The target was a two-component system response regulator from Rhodocyclales.

Target, numbered from its first residue: MSQTKTLTTERGTPLRLLVVVPEQEGESAVERHLARTAAPGCEVIGRAFTETQALHRYFQCVPDVVILDCAVVPEEPARLVGLLKRMAPGSCIIALVGAADSVAACAARALGADAVGLLDDLSGLLDKLAAADTV

Starting nanobody binder, numbered sequentially along the chain: QVQLQESGGGLVQPGGSLRLSCAASGSDEEFLIMGWYRQDPGKGRELVALIHILGNARYAGSVKGRFTISRDNAKNTVYLEMSSLKPEDTAVYYCNAFSYDPSDRLDDFWGQGTQVTVSS

Folding the sequences together gives this model.
Amino acid sequence: MSQTKTLTTERGTPLRLLVVVPEQEGESAVERHLARTAAPGCEVIGRAFTETQALHRYFQCVPDVVILDCAVVPEEPARLVGLLKRMAPGSCIIALVGAADSVAACAARALGADAVGLLDDLSGLLDKLAAADTV
Amino acid sequence: QVQLQESGGGLVQPGGSLRLSCAASGSDEEFLIMGWYRQDPGKGRELVALIHILGNARYAGSVKGRFTISRDNAKNTVYLEMSSLKPEDTAVYYCNAFSYDPSDRLDDFWGQGTQVTVSS
């Protein structure tokens, strides 16, 4: 029966992730953490090191979740959250910050991030967002 | 010095049509995303439509099926064809564009706005 496939396909396939992190050689800490803790349930389908790359990749890839390391633009942390929500109000964004009470965490929440947390919380944040989609 | 210039706003009766245009000048930049936002007095700007440099378009639910966005990349111009206009479409419409430089920080630009009034 092909009709049940549409709803369960979204739940039965890995979450398609766009990872936005500061430029560095090799895998980011975010990607290594995902490989260790969440790999069966997610797939990194794109990487971006700047706001321009993130927007371009977003429209190219159409990810399920954007994972933003707020250190990408340390002068205006979480600004990309506001830009993405302005351009794609239905986007799903996890903002990673250095501390729960930081300026970046406050900005990310104010700009509409769907979840805000530390890197160590990322797999739990992904699980929470995936459960909300099924309700 | 990028400047965005809107045109095509005005007064129209319900059910009518308008075509907005927005041309970028002052640079030969390519724009990754161009689009339209609108604003009622005392409210924030809301998305109307966006179009990516590759032609993918996105629309607000309230205008889907009635509005069509398009762009001419050679002219750095974005258009909004508005049909079946309703009084609730009355707003100032703002053009927005984002520069395309993947190695740099994203810059965006706004026009001055053009008034659209839908009234009997």

Structures and effects on binding alike were computed, the effects from interface scores, and nothing was tested by experiment.

The first candidate carried D101F, compared with the starting nanobody as the baseline. Asp101 sat in CDR3 of the binder and made only marginal contact with the target's Thr52. D101F in the binder was predicted to lower affinity for the target, and by a large margin, so the baseline was kept. The model gave no dependable placement for Phe101, so its contacts could not be described. A plausible reason is that a bulky, hydrophobic ring suited this spot poorly after a small, charged side chain.

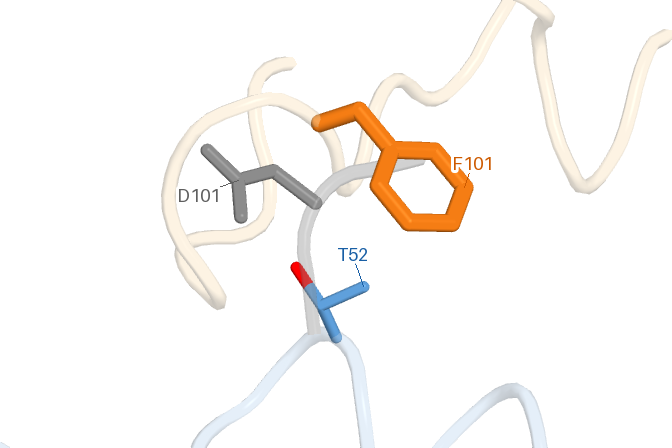
D101F, modelled on the earlier design's pose, with the old side chain in gray, the new one in orange and the target's Thr52 in blue. Dashes in these pictures mark polar contacts in a single prediction; the discussion ignores those that don't recur across predictions.

The second candidate combined L32F/L106F. In the baseline, Leu32 of CDR1 packed against the target's Leu55 and His56. Leu106 of CDR3 lay against the target's Glu51, Thr52 and Leu55, and its backbone hydrogen-bonded to the target's Arg79. The modelled binder was likely much looser than the baseline, which stayed in place. Neither phenylalanine was positioned reliably enough to list contacts. The larger aromatic rings may not have fitted where leucines had packed, though the pair could not be separated.

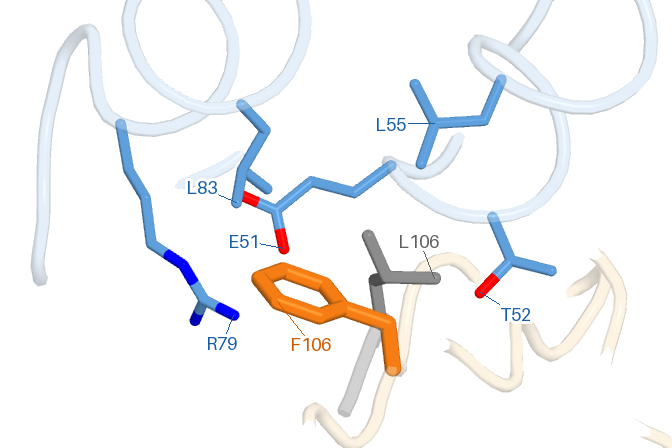
L106F, modelled on the earlier design's pose, near the target's Glu51, Thr52, Leu55, Arg79 and Leu83.

The third candidate carried I33V/F98N. Ile33 in CDR1 packed on the target's Phe59 and Met87, while Phe98 in CDR3 packed on the target's Leu83, Arg86 and Met87. With I33V/F98N, the binder was predicted to grip the target far worse, and the baseline was unchanged. No trustworthy contacts could be assigned to either new residue. Both substitutions removed hydrophobic bulk, and asparagine also placed a polar group beside Leu83 and Met87, which probably weakened the packing.

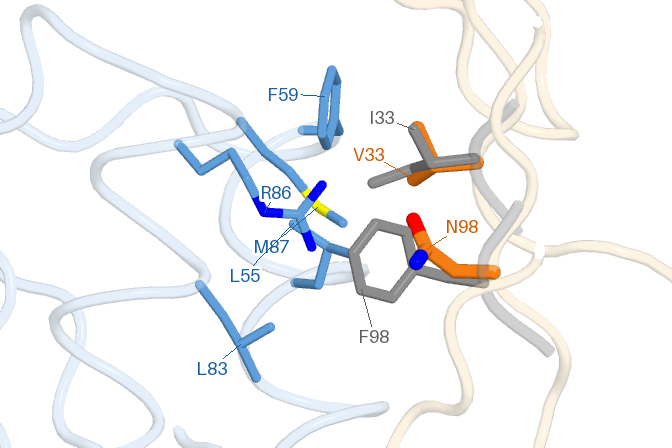
I33V and F98N, with the target's Leu55, Phe59, Leu83, Arg86 and Met87.

The fourth candidate tested Y100N. Tyr100, in CDR3, packed on the target's Thr52. Y100N was expected to leave affinity for the target roughly intact, and because it offered no gain, it was not carried forward. Asn100 kept only a faint contact with Thr52. The tyrosine's packing there was probably a minor contribution, and a smaller polar side chain appeared tolerable.

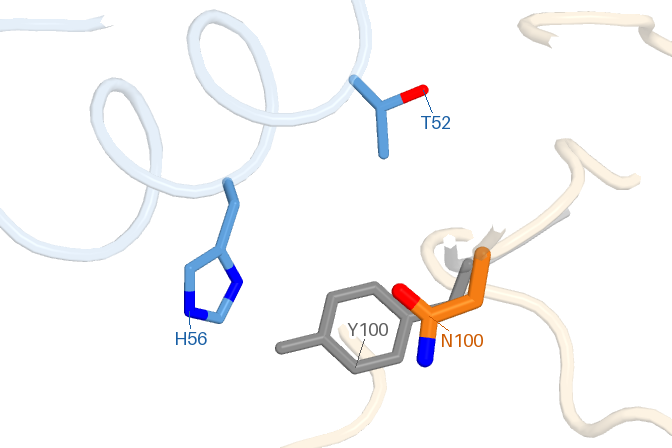
Y100N, with the target's Thr52 and His56.

The fifth candidate tested R58Y. Arg58, in CDR2, packed on the target's Phe59. The variant was predicted to be much looser than the baseline, which was retained. Tyr58 had no well-defined position in the model, so its contacts remained unknown. The likeliest loss was the arginine's positive charge, which can sit favorably beside an aromatic ring such as Phe59.

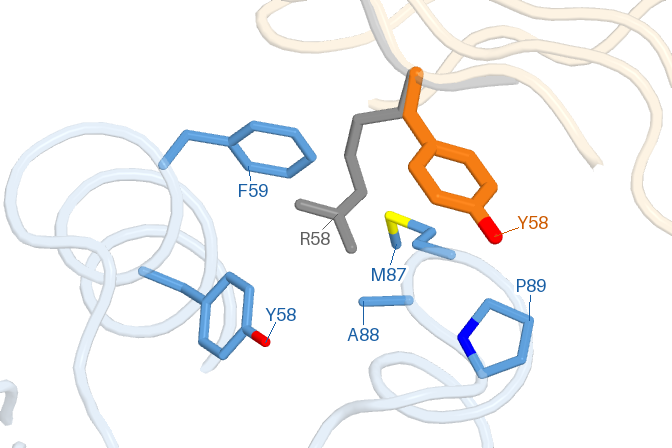
R58Y, modelled on the earlier design's pose, with the target's Tyr58, Phe59, Met87, Ala88 and Pro89.

The sixth candidate combined L32P/L106I. Leu32 packed on the target's Leu55 and His56. Leu106 covered the target's Glu51, Thr52 and Leu55 and held Arg79 through a backbone hydrogen bond. With L32P/L106I, the nanobody was predicted to grip the target far worse, and the baseline stood. The model was again too uncertain to define the new contacts. Proline restricts the backbone, and isoleucine is branched differently from leucine, so either change could have disturbed the fit; the result did not show which mattered more.

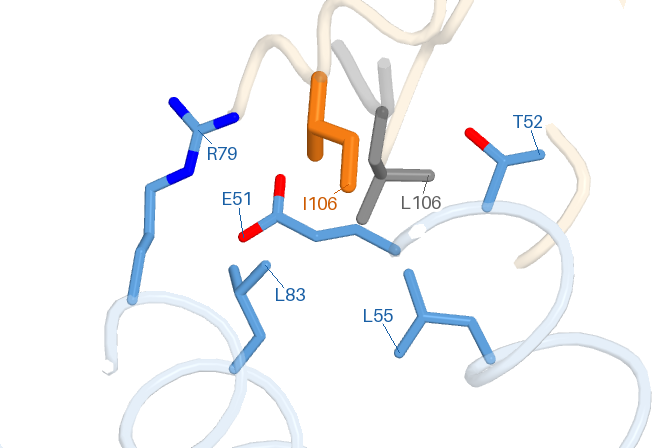
L106I, with the target's Glu51, Thr52, Leu55, Arg79 and Leu83.

The seventh candidate carried I33V/D104G. Ile33 packed on the target's Phe59 and Met87, whereas Asp104, in CDR3, only grazed the target's Thr50 and Thr52. I33V/D104G in the binder was expected to lower affinity for the target, plainly though not drastically, and neither substitution was kept. Contacts for Val33 and Gly104 could not be assigned with confidence. The shorter valine probably filled the space beside Phe59 and Met87 less well, while glycine removed a side chain altogether; their shares were not resolved.

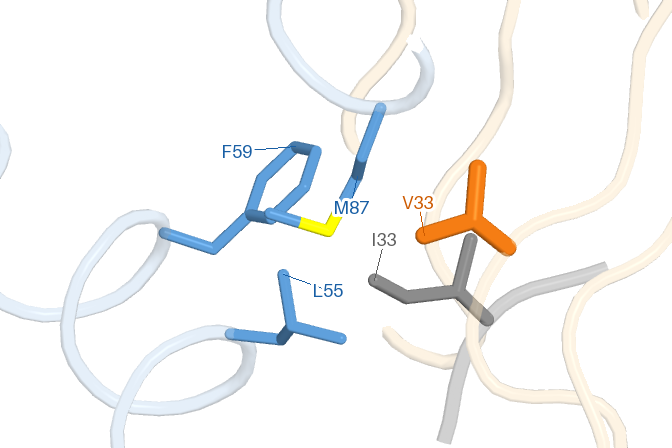
I33V, with the target's Leu55, Phe59 and Met87.

The eighth candidate carried Y100L/S103I. Tyr100 packed on the target's Thr52, and Ser103, also in CDR3, made slight contact with the target's Thr50. This double variant was likely far looser than the baseline, by prediction, and was set aside. Neither new side chain had a reliable position. Both substitutions exchanged polar groups for purely hydrophobic ones near threonines, a probable mismatch. Since Y100N had been roughly neutral, loss of the tyrosine ring alone was an unlikely explanation.

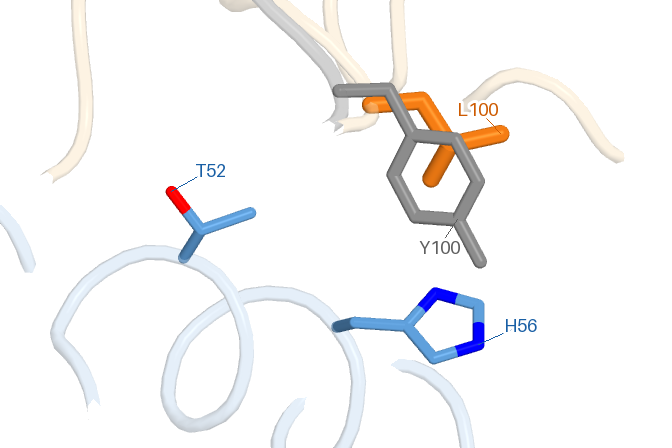
Y100L, with the target's Thr52 and His56.

The ninth candidate tested D108E. Asp108, in CDR3, formed a salt bridge with the target's Arg86. With D108E, the binder was predicted to grip the target far better, and this variant became the new baseline. Glu108 preserved the salt bridge. Elsewhere, the binder's Tyr37 now hydrogen-bonded to Arg86, and the side chain of its Asn56 hydrogen-bonded to the backbone of the target's Phe59. The extra length of glutamate, with its charge unchanged, may have let the surrounding contacts settle more favorably.

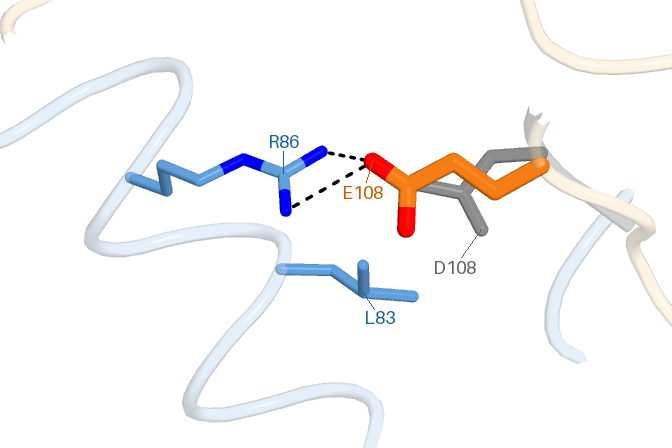
D108E, with the target's Leu83 and Arg86.

The tenth candidate added I33V/R58I to the D108E baseline. There, Ile33 packed on the target's Leu55, Phe59 and Met87, and Arg58 on its Phe59 and Ala88. I33V/R58I was expected to lower affinity for the target, so Ile33 and Arg58 were retained. The modelled pose shifted. Val33 kept Phe59 and Met87 but lost Leu55; Ile58 touched the target's Tyr58 and Phe59. The binder's Leu32, Asn56 and Phe98 gained packing on Met87, Phe59 and Arg86 respectively, but Tyr37 lost its contacts with Arg86, and Asn56 its hydrogen bond to the Phe59 backbone. Reduced bulk at 33 and lost charge at 58 were both plausible causes.

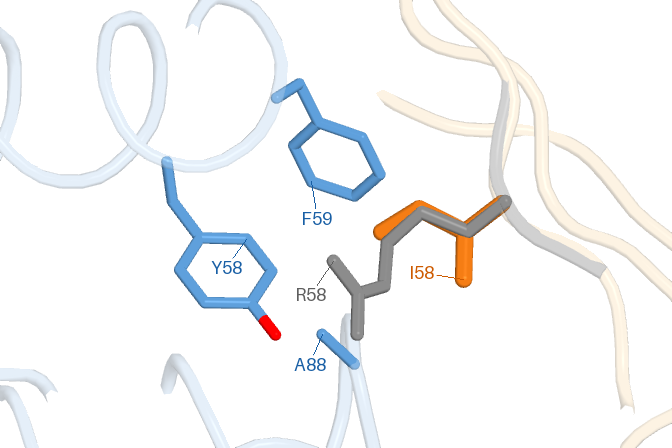
R58I, with the old binder laid onto the new pose, near the target's Tyr58, Phe59 and Ala88.

The eleventh candidate tested I33V alone. Ile33 packed on the target's Leu55, Phe59 and Met87. The single variant was likely looser than the baseline, by prediction, and the baseline held. Val33 kept only Phe59, and the hydrogen bonds from the binder's Tyr37 to Arg86 and from Asn56 to the Phe59 backbone disappeared. Losing one carbon from the side chain probably left the hydrophobic contact incomplete.

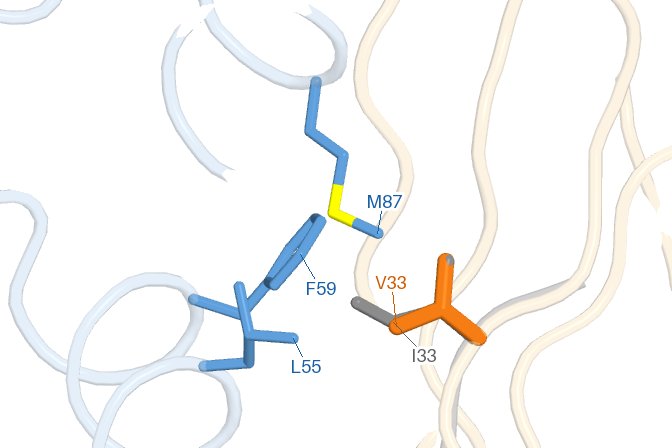
I33V, with the target's Leu55, Phe59 and Met87.

The twelfth candidate carried R58I/P102S. Arg58 packed on the target's Phe59 and Ala88, and the backbone of Pro102, in CDR3, hydrogen-bonded to the target's Thr50. With R58I/P102S, the binder was predicted to grip the target worse, and neither change was adopted. Ile58 still met Phe59 but not Ala88, and Ser102 had no lasting target contact. Tyr37 exchanged its hydrogen bond to Arg86 for one to that residue's backbone, and the Asn56 bond was lost. The missing positive charge at 58 may have contributed, as may the lost backbone bond at 102.

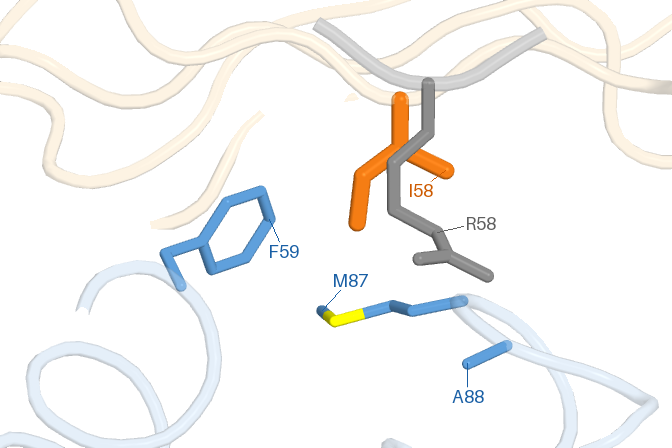
R58I, with the target's Phe59, Met87 and Ala88.

The thirteenth candidate combined L54G/D107Y. Leu54, in CDR2, packed on the target's His56, while Asp107, in CDR3, had no steady target contact. L54G/D107Y was expected to raise affinity for the target, a plain gain, and both substitutions joined D108E in the new baseline. Neither Gly54 nor Tyr107 touched the target steadily. The binder's Asp104 gained packing on Thr50 and Thr52, while the Pro102 backbone lost its bond to Thr50. These contacts did not clearly explain the gain, nor did they show which substitution produced it.

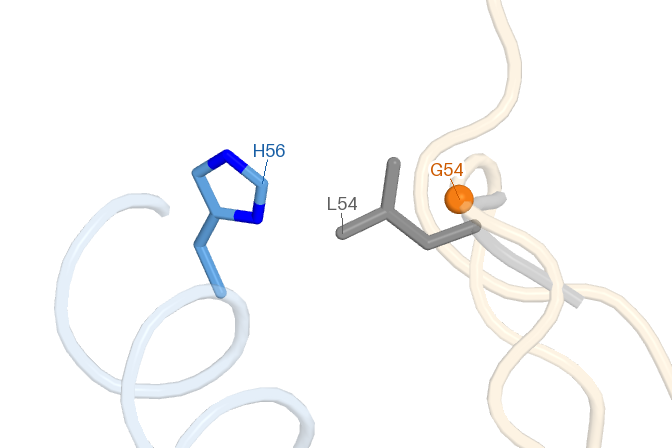
L54G, with the target's His56.

The fourteenth candidate tested R58I alone. Arg58 packed on the target's Phe59 and Ala88. The variant was likely looser than the baseline, according to the model, and arginine was kept. Ile58 retained Phe59 but lost Ala88. Hydrophobic contact with the ring evidently did not compensate, which again pointed to the absent positive charge as a likely cause.

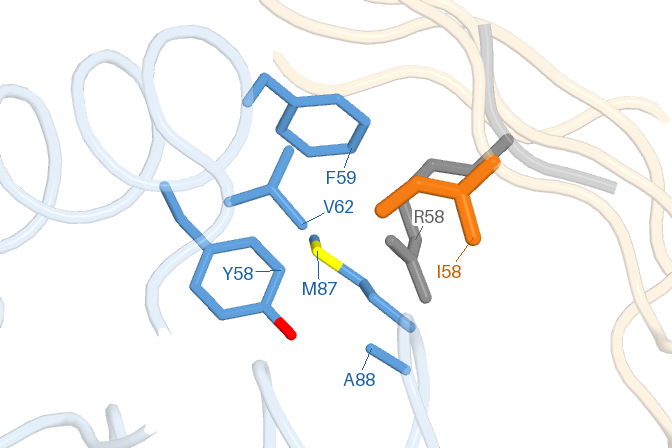
R58I, with the target's Tyr58, Phe59, Val62, Met87 and Ala88.

The fifteenth candidate carried A57T/R58I. Ala57, in CDR2, made no steady target contact, and its neighbor Arg58 packed on the target's Phe59 and Ala88. With A57T/R58I, the binder was predicted to grip the target worse, leaving the baseline as it was. Thr57 still reached nothing on the target, and Ile58 met only Phe59. The binder's Asp104 and Leu106 also lost their packing on Thr52. As R58I alone had been unfavorable, it probably accounted for at least part of the decline.

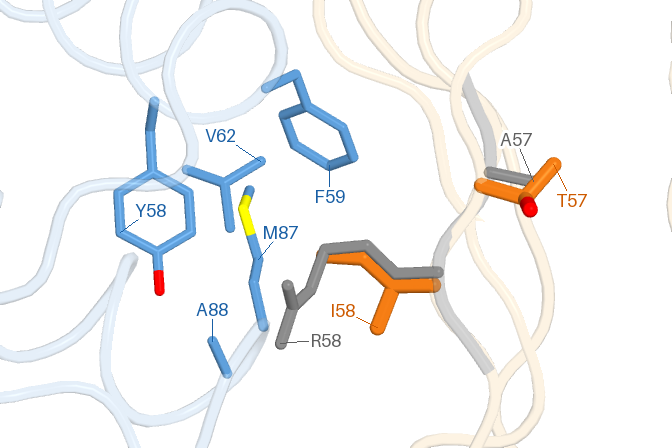
A57T and R58I, with the target's Tyr58, Phe59, Val62, Met87 and Ala88.

The sixteenth candidate placed I33V in the current baseline. Ile33 packed on the target's Leu55, Phe59 and Met87. I33V was expected to lower affinity for the target and was not retained. Val33 kept Phe59 alone, and the binder's Asp104 lost its packing on Thr52. The smaller hydrophobic surface remained the simplest explanation.

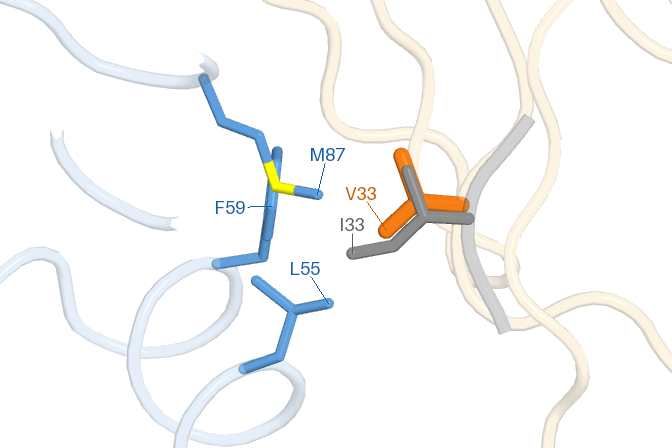
I33V, with the target's Leu55, Phe59 and Met87.

The seventeenth candidate tested A57T alone. Ala57 had no steady contact with the target. The binder was likely on par with the baseline, by prediction, and the substitution was not carried forward. Thr57 also lacked target contact, although the side chain of the binder's Arg58 gained a hydrogen bond to the backbone of Met87 and Trp110 packed on Arg86. A small change at a residue facing away from direct contact plausibly had little effect.

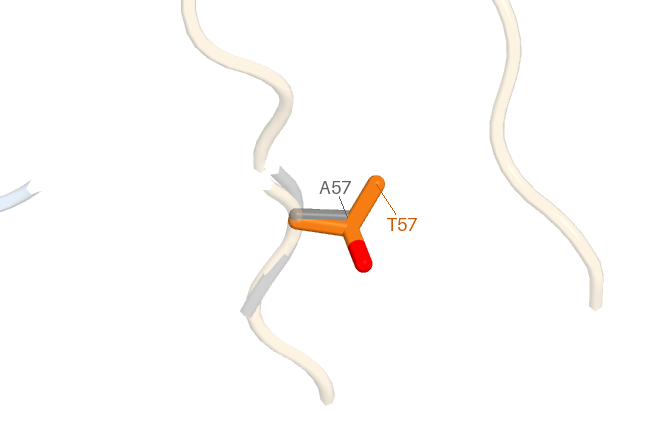
A57T, where no target residue lies close enough to be drawn.

The best design overall carried L54G/D107Y/D108E and was predicted to bind far more strongly than the starting nanobody, with moderate confidence in its modelled interface.

Final nanobody: QVQLQESGGGLVQPGGSLRLSCAASGSDEEFLIMGWYRQDPGKGRELVALIHIGGNARYAGSVKGRFTISRDNAKNTVYLEMSSLKPEDTAVYYCNAFSYDPSDRLYEFWGQGTQVTVSS

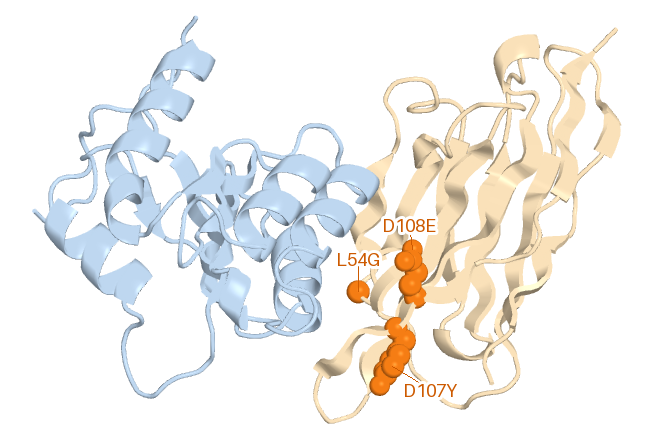
The whole final complex, with the target in pale blue, the binder in pale orange and the side chains that differ from the start as orange spheres.

For this target, the predictions favored a hydrophobic core bordered by well-placed charge. Position 33 of the binder called for isoleucine: it reached the target's Leu55, Phe59 and Met87, and valine was unfavorable both alone and in combinations. Phenylalanine at 98 packed on Leu83 and Met87 in the final model; asparagine there was tested only alongside I33V, but that pair fared especially badly. Leucines at 32 and 106 also appeared worth keeping, although their replacements were always tested together.

Charge mattered at two positions. At 108, an acidic side chain paired with the target's Arg86, and glutamate was strongly favored over aspartate. At 58, arginine beside Phe59 and Ala88 was favored over both tyrosine and isoleucine, so aromatic or hydrophobic character alone was not an adequate substitute.

CDR3 near Thr50 and Thr52 seemed to favor polar character. Position 100 tolerated asparagine, whereas leucine there, paired with S103I, was strongly unfavorable, and phenylalanine at 101 was best avoided. Asp104 made several contacts with this region in the final model, but its own importance was not isolated. Position 57 accepted threonine without clear benefit. Glycine at 54 and tyrosine at 107 were favored as a pair, with their separate contributions unresolved.